User: The target is a DUF3791 domain-containing protein from Lentisphaerota, possibly just one domain of it.

Target sequence: MEKKTESEEKLLFTSFCIEEYKAQHGLTGEDVVKLFEKYGVTDYLMAGFDVLHTLGRKMILADIDKFIETRRRKK

Starting antibody Fv: VH: QVQLKESGPGLVQPSQTLSLTCTVSGFSLTESDVNWVRQATGRGLEWMGGVEYDGSTDYNSALKSRLTITRDTSKSQVFLKMHSLQSEDTATYYCARNDTSFWLLENTLDAWGQGTTVTVSS VL: DIQMTQSPASLSASLGETVTIECRASEDISDLLAWYQQKPGKSPQLLIYNTFLHGTGVPSRFSGSGSGTQYSLKINSLQSEDVASYFCQHSYTDVLTFGGGTKLELK

Predicted structure:
């Protein structure tokens, strides 16, 4: 019971982030999923759920942008 | 409704100066970069230079000595001036936007004008 | 100073076929690679950016892949409106460089 509820909350949060990121940047859902998987965003959101889900929409989307930027391969 | 439209003379004589105007609408020049790209008939695309949202300019090193890009943000216009035209400068000239609001779009050209053809004839 | 080499320079394919266009950068560009489509007599249009992200309204039959110095554009189930020239462009630096282009024609 408790385990399923926590898992559901993390899934809902991750889905919320995907939908809001998609809307913010005019991407398809498939592209957002690929982007999040490529740079480890999904794992980041799940692992940081306790803190990250308390952020407002604008703040979490900016945090995701920063997370991806720091993980992007650079020369 | 992002739009860019190039305008200027279609025919210019060798050694003269080309002056082109890009008129934009649907976005602010203080929030996006605007670039000039040209294409000779049947050839590839050549980036010429651009003006960034903060007014900074970047130029293709091959053209830098004779090229000036400026803007008037209050008129939503970007200008290209290129001196000492030669027949090799005959091309279609495009202006194109780089939307700076999404960092993954940085240095990409997400909206293009229709282009204006410039012929340099003797 | 990053050079983009594109291949093939031209290709012909039939409706419904899958085609692939290659683009190679002279140095690692960290997935910062865009593709443009230019239909005959028209301006270029952004097709793909960051290797695999679709520009606005771009059909899913277009897909991009690659990493490092080697990138590809794939067109599944070729349609007549896909007759165009295709250009790659690195977005890694403020000096934009395009590939030489690939002209796609129907057989």
């Amino acid at each position: 019971m408790e385990k399923k509820t926590e898992s559901e909350e993390k899934l809902l949060f991750t889905s919320f982030c995907i939908e809001e990121y998609k809307a913010q940047h005019g991407l398809t859902g498939e592209d957002v999923v690929k982007l999040f998987e490529k740079y480890g965003v999904t794992d980041y959101l799940m692992a940081g759920f306790d803190v990250l889900h308390t952020l407002g929409r604008k703040m979490i989307l900016a945090d995701i942008d920063k997370f991806i930027e720091t993980r992007r391969r650079k020369k | 409704q992002v739009q860019l439209k190039e305008s200027g003379p279609g025919l210019v004589q060798p050694s003269q100066t080309l002056s082109l105007t890009c008129t934009v609408s649907g976005f602010s020049l203080t929030e996006s970069d605007v670039n000039w790209v040209r294409q000779a008939t049947g050839r590839g695309l050549e980036w010429m230079g651009g003006v960034e949202y903060d007014g900074s300019t970047d130029y293709n090193s091959a053209l830098k000595s004779r090229l000036t890009i400026t803007r008037d943000t209050s008129k939503s216009q970007v200008f290209l001036k290129m001196h000492s035209l030669q027949s090799e400068d005959t091309a279609t000239y495009y202006c194109a936007r780089n939307d700076t609001s999404f960092w993954l779009l940085e240095n990409t050209l997400d909206a293009w004008g229709q282009g204006t053809t410039v012929t340099v004839s003797s | 100073d990053i050079q983009m080499t594109q291949s093939p320079a031209s290709l012909s394919a039939s409706l419904g076929e899958t085609v692939t266009i290659e683009c190679r950068a002279s140095e690692d560009i960290s997935d910062l690679l865009a593709w443009y489509q230019q239909k005959p007599g028209k301006s270029p249009q952004l097709l793909i950016y960051n290797t695999f992200l679709h520009g606005t309204g771009v059909p899913s039959r277009f897909s991009g892949s690659g990493s490092g110095t080697q990138y590809s554009l794939k067109i599944n189930s070729l349609q007549s409106e896909d007759v165009a020239s295709y250009f790659c462009q690195h977005s890694y630096t403020d000096v934009l460089t395009f590939g030489g282009g690939t002209k796609l024609e129907l057989k």

How does this design sit on the target?

Reply: All structures and binding effects here come from computation, not experiment. Numbering is sequential along each chain; H: and L: mark the antibody's heavy and light chains, and unprefixed residues are the target's.

In CDR-H3, H:Phe102 rests against Tyr21, His25 and Leu27, and H:Leu104 against Leu35. H:Trp103 lies along Asp65, Ile68, Glu69 and Arg72, hydrogen bonding to Asp65. In CDR-L1, L:Asp31 forms a salt bridge with Lys38, and L:Leu32 touches Arg72. In CDR-L2, L:Phe52 covers helical Lys34, Leu35 and Lys38, L:Leu53 meets Leu27 and Asp31, and L:His54 hydrogen bonds to Asp31. This is the baseline, which any better candidate replaces.

User: What happens with L:Asp31 to Gly and L:Tyr92 to Asp?

Reply: Predicted affinity is lower. Glycine gives up the Lys38 salt bridge, a likely cause, since L:92 in CDR-L3 has no stable contact either way.

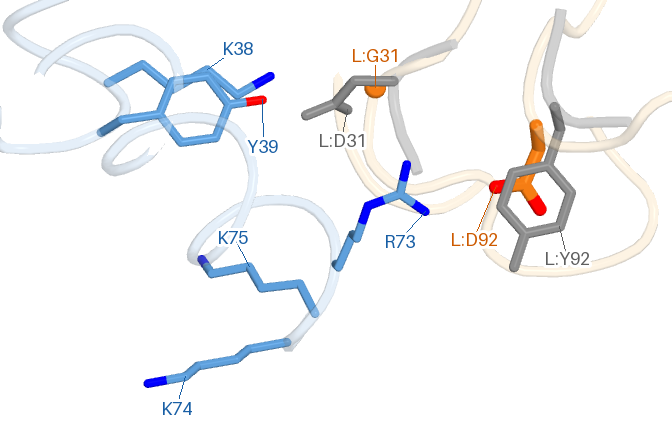
L:Asp31 to Gly and L:Tyr92 to Asp near Lys38 and Arg73, with old side chains gray, new ones orange and target residues blue. Here and below, any dashes link polar atoms that lie close in one sampled model; the text goes by what most predictions agree on, which may be fewer bonds.

User: And L:Asp31 to Val with L:Leu32 to Tyr?

Reply: This candidate is far less likely to bind, by the model, which cannot place it reliably. Valine cannot pair with Lys38, and tyrosine might fit poorly beside Arg72, but neither explanation can be checked.

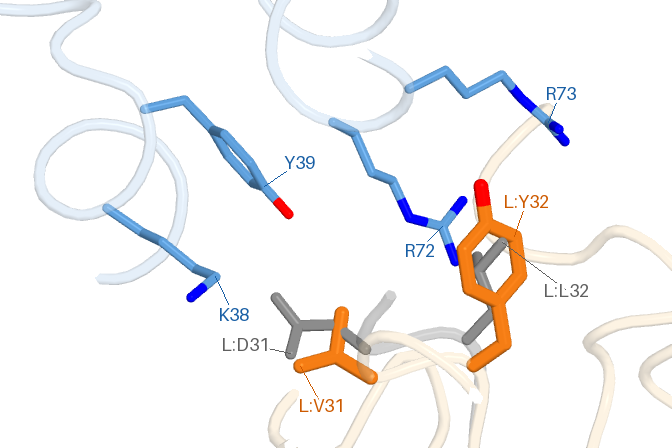
L:Asp31 to Val and L:Leu32 to Tyr, with Lys38 and Arg72.

User: How about H:Phe102 to Asn and L:Ser30 to Asp?

Reply: The pair is predicted to be advantageous and becomes the baseline. Asparagine trades broad aromatic packing for a hydrogen bond to His25, while H:Leu104 picks up Tyr21 and His25. L:Ser30 only grazed Arg72 and Lys75; aspartate makes a salt bridge with Arg73 and hydrogen bonds to its backbone. An acid plausibly suits this basic tail, though either edit could supply the gain.

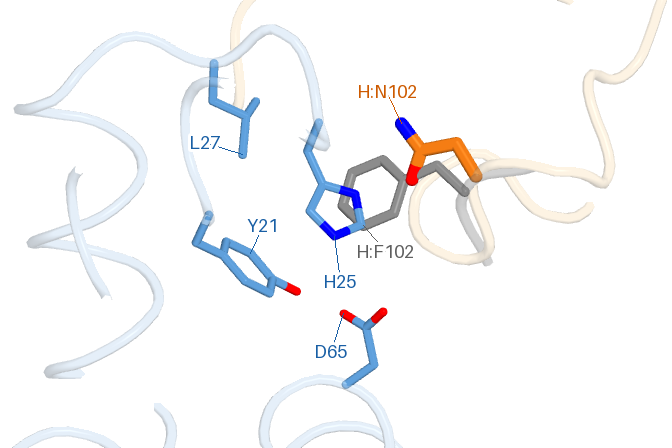
H:Phe102 to Asn, with Tyr21, His25 and Leu27.

User: What about H:Glu106 to Gln and H:Asn107 to Tyr, in CDR-H3?

Reply: They come out behind in the prediction. The glutamate's salt bridge with Lys74 becomes a neutral hydrogen bond, probably a poorer match. Asparagine skimmed Lys74, and tyrosine finds no lasting partner.

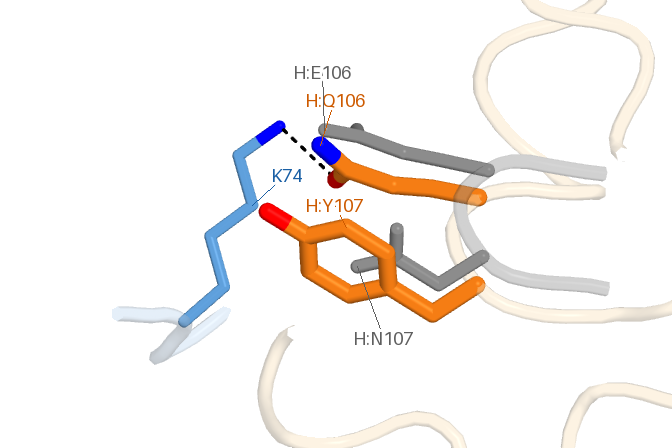
H:Glu106 to Gln and H:Asn107 to Tyr beside Lys74.

User: Suppose we take H:Asn102 to Asp, L:Tyr49 to Asn and L:Phe52 to Tyr?

Reply: The combination is predicted to be damaging. Aspartate keeps the His25 bond, framework position L:49 loses its faint touch on His25 and Leu27, and L:Tyr52 holds Lys34 and Leu35 but not Lys38. These small shifts single out no cause.

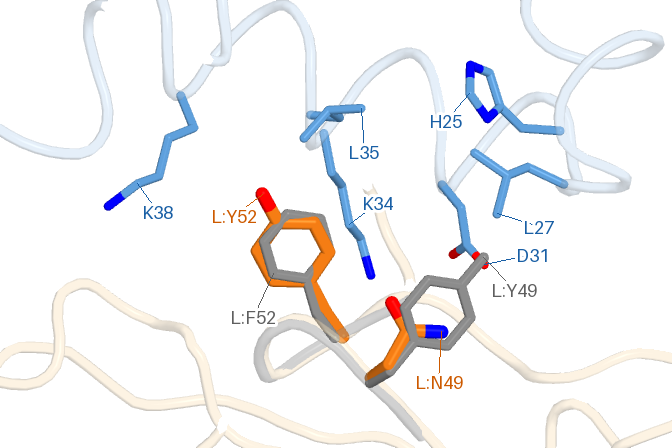
L:Phe52 to Tyr and L:Tyr49 to Asn, with His25, Leu27, Lys34, Leu35 and Lys38.

User: How do L:Leu53 to Pro and L:Tyr92 to Asp fare?

Reply: Predicted affinity is much lower. Proline scarcely reaches Leu27 and Asp31, where leucine sat snugly, and may distort the loop. L:Tyr92 touches Lys75 in this baseline, and aspartate loses that too.

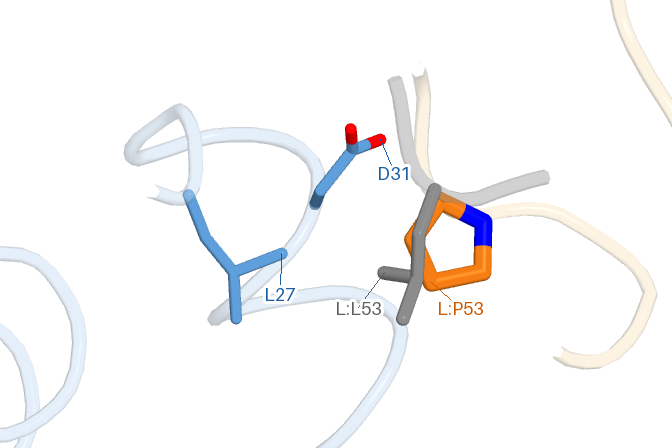
L:Leu53 to Pro beside Leu27 and Asp31.

User: And H:Trp103 to Phe, L:Asp28 to Glu and L:Phe52 to Tyr?

Reply: These are predicted to be tolerated, leaving the baseline in place. L:Phe52's packing on Lys38 again disappears, as does the salt bridge from L:Asp28 in CDR-L1 to Arg73. H:Phe103 covers the same residues as tryptophan without bonding to Asp65, suggesting that this bond is dispensable.

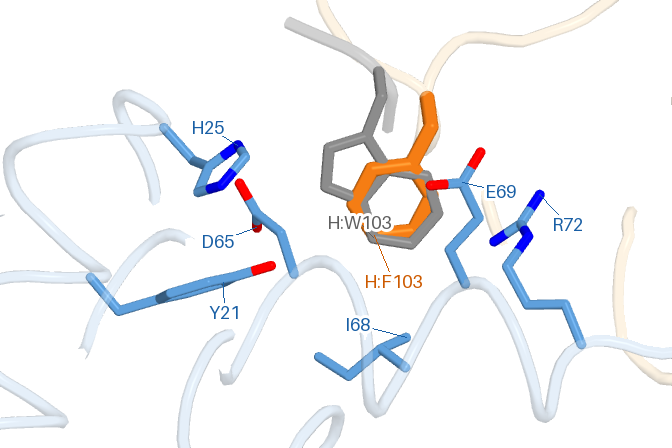
H:Trp103 to Phe, with Asp65, Ile68, Glu69 and Arg72.

User: What of L:Asp30 to Leu with L:Phe52 to Arg?

Reply: The candidate falls far behind in the prediction, with no trustworthy placement. Leucine removes the charge paired with Arg73, and arginine would bring positive charge toward Lys34 and Lys38. Either could be responsible.

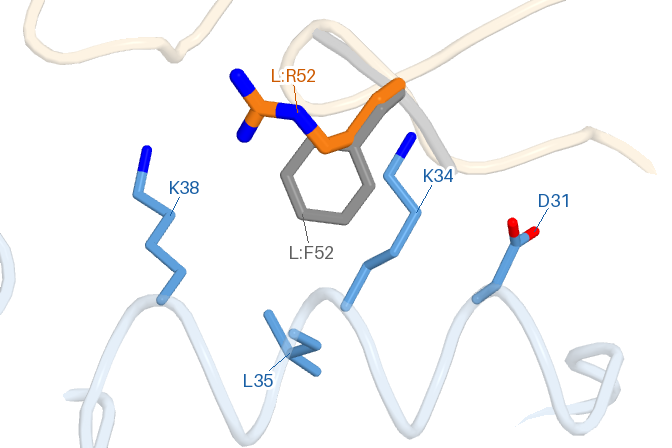
L:Phe52 to Arg, laid onto the earlier design's pose, with Lys34, Leu35 and Lys38.

User: What do H:Trp103 to Glu and L:Phe52 to Met do?

Reply: They are predicted to be severely damaging. Glutamate makes a backbone hydrogen bond with Arg72 but loses tryptophan's packing and sits near Glu69, where repulsion is likely. Methionine keeps Lys34 and Leu35 but drops Lys38.

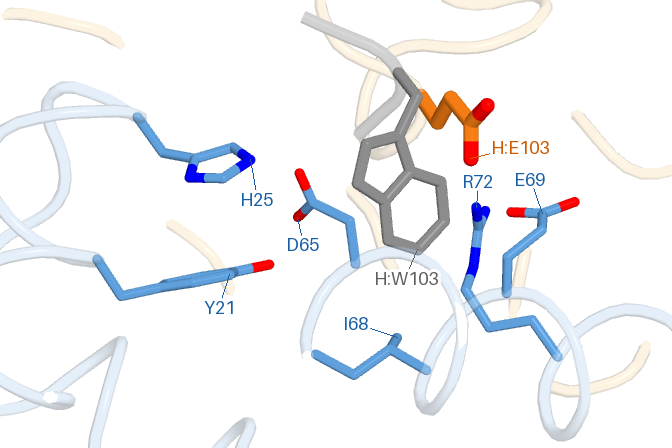
H:Trp103 to Glu, with Asp65, Ile68, Glu69 and Arg72.

User: And L:Asp30 to His with L:Leu32 to Arg?

Reply: Binding is less likely, by the model. Histidine loses the hold on Arg73 and only brushes Arg72. The new arginine hydrogen bonds to Arg72's backbone, but puts like charges together. Both edits seem ill matched to a basic tail.

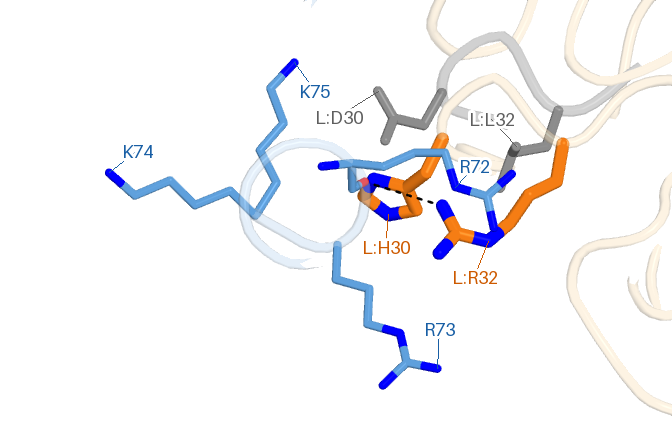
L:Leu32 to Arg and L:Asp30 to His, with Arg72 and Arg73.

User: How about H:Trp103 to Ile and L:Leu32 to Phe?

Reply: Predicted affinity is higher, making this the baseline. Isoleucine still lies against Asp65, Ile68 and Glu69, swapping the Asp65 hydrogen bond for a backbone one with Arg72. Phenylalanine extends leucine's contact with Arg72 to Arg73. Nonpolar packing may help at both sites, but their shares are unknown.

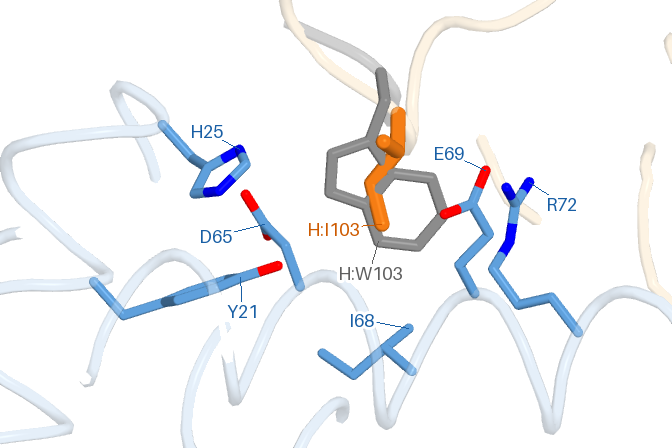
H:Trp103 to Ile, with Asp65, Ile68, Glu69 and Arg72.

User: What follows from H:Asn107 to Tyr, L:Phe32 to Leu and L:Gly55 to Lys?

Reply: This candidate comes out ahead in the prediction, and all its edits carry forward. Tyrosine now leans on Arg73, where asparagine had no stable contact. The restored leucine keeps Arg73 but leaves Arg72, and H:Ile103 releases Glu69 and Arg72. L:55 in CDR-L2 has no regular partner before or after. Closer packing around Arg73 may explain the gain; H:Tyr107 found no such contact earlier, so its role seems to depend on context.

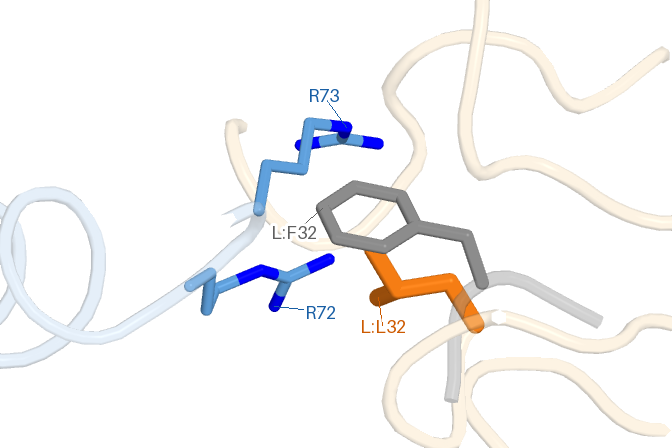
L:Phe32 to Leu beside Arg72 and Arg73.

User: And H:Glu106 to Asp with L:Ser91 to Ala?

Reply: Predicted affinity is about unchanged, so the baseline stays. H:Glu106 by now pairs with Arg73, and aspartate keeps that salt bridge with less packing. L:91 in CDR-L3 bonds to Arg73 through the backbone, which alanine preserves.

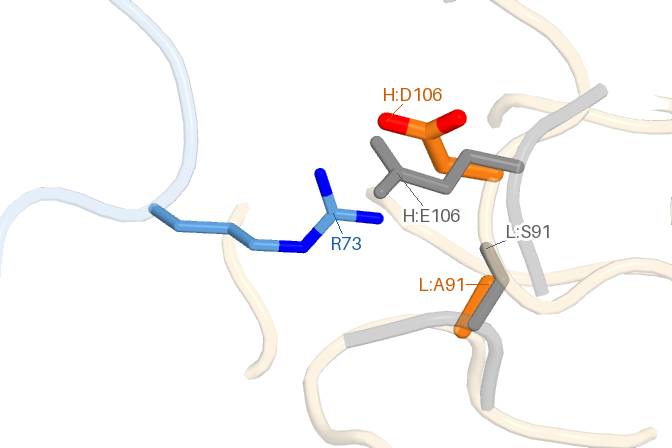
H:Glu106 to Asp and L:Ser91 to Ala around Arg73.

User: What about H:Asn102 to Ala and L:Leu32 to Pro?

Reply: The prediction puts them behind. Alanine loses the His25 hydrogen bond. Proline touches Arg72 instead of Arg73, and the bonds from L:Asp30 and L:Ser91 to Arg73 vanish, perhaps because the loop is reshaped.

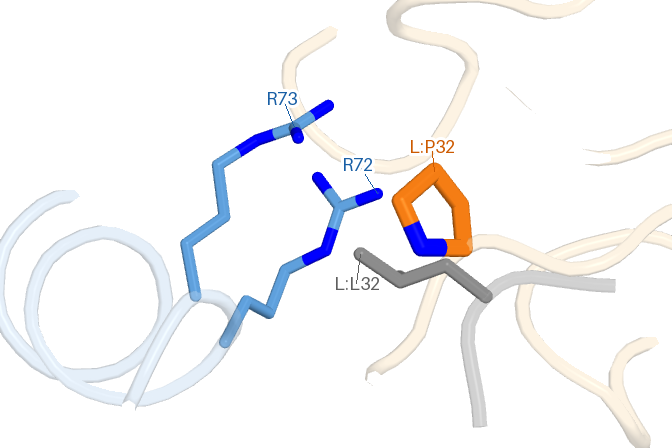
L:Leu32 to Pro, with Arg72 and Arg73.

User: And H:Ile103 to Ala, L:Leu32 to Phe and L:Phe52 to Trp?

Reply: Together they are predicted to be damaging. Alanine reaches Glu69 and Arg72 but leaves Asp65 and Ile68, while H:Leu104 loses Tyr21 and His25. Phenylalanine adds Arg72, and tryptophan trades Lys38 for Asp31. Since L:Phe32 featured in an earlier gain, the other edits are likelier causes.

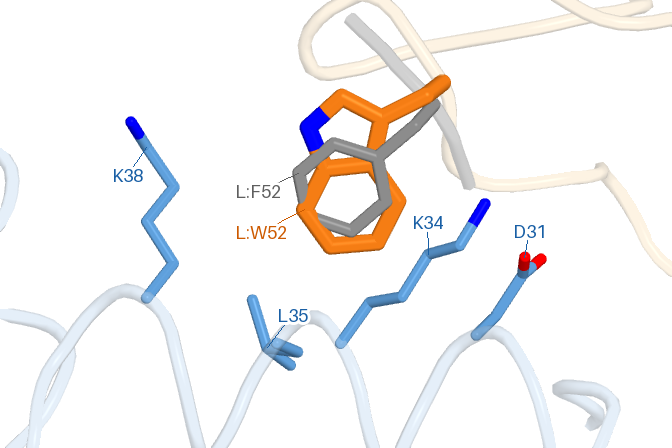
L:Phe52 to Trp, with Asp31, Lys34, Leu35 and Lys38.

User: How do H:Leu104 to Met and L:Leu53 to Thr fare?

Reply: Binding is far less likely, by the model, and no dependable pose emerges. H:Leu104 nestled against Tyr21, His25 and Leu35, and L:Leu53 against Leu27 and Asp31. Flexible methionine or small, polar threonine may fill these sites poorly.

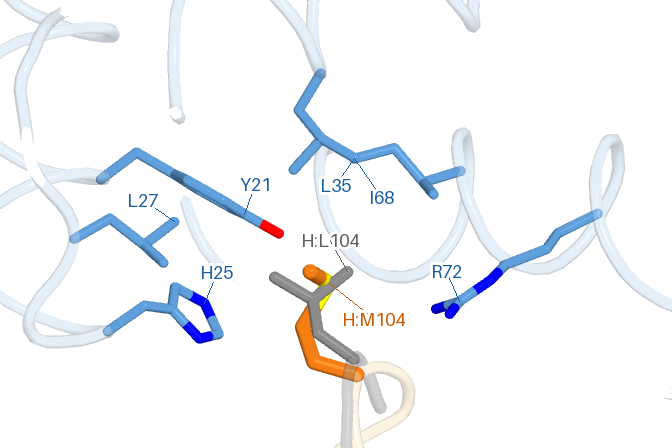
H:Leu104 to Met, with Tyr21, His25 and Leu35.

User: Which design is best overall, and what does this target want?

Reply: The best carries H:Phe102 to Asn, H:Trp103 to Ile, H:Asn107 to Tyr, L:Ser30 to Asp and L:Gly55 to Lys. It comes out far ahead of the start in the prediction, with a confidently modelled interface.

Final sequence: VH: QVQLKESGPGLVQPSQTLSLTCTVSGFSLTESDVNWVRQATGRGLEWMGGVEYDGSTDYNSALKSRLTITRDTSKSQVFLKMHSLQSEDTATYYCARNDTSNILLEYTLDAWGQGTTVTVSS VL: DIQMTQSPASLSASLGETVTIECRASEDIDDLLAWYQQKPGKSPQLLIYNTFLHKTGVPSRFSGSGSGTQYSLKINSLQSEDVASYFCQHSYTDVLTFGGGTKLELK

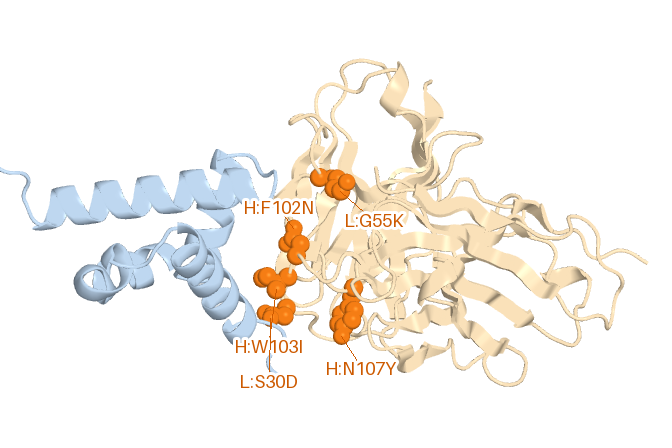
The whole final complex, target pale blue and binder pale orange, with side chains that differ from the start as orange spheres.

Because edits came in groups, individual preferences are inferences. On the helical surface, the predictions favor nonpolar packing: leucines at H:104 and L:53 around Tyr21, Leu27 and Leu35, phenylalanine or perhaps tyrosine at L:52, and a substantial hydrophobic residue such as isoleucine at H:103 against Ile68. H:Asn102 and L:His54 add hydrogen bonds to His25 and Asp31.

At the basic residues, they favor acids: L:Asp31 for Lys38, and L:Asp30 plus glutamate or aspartate at H:106 for Arg73, with H:Tyr107 and L:Leu32 packed alongside. They disfavor removing those acids, placing arginine at L:32 or L:52, putting an acid at H:103 beside Glu69, and introducing proline at L:32 or L:53.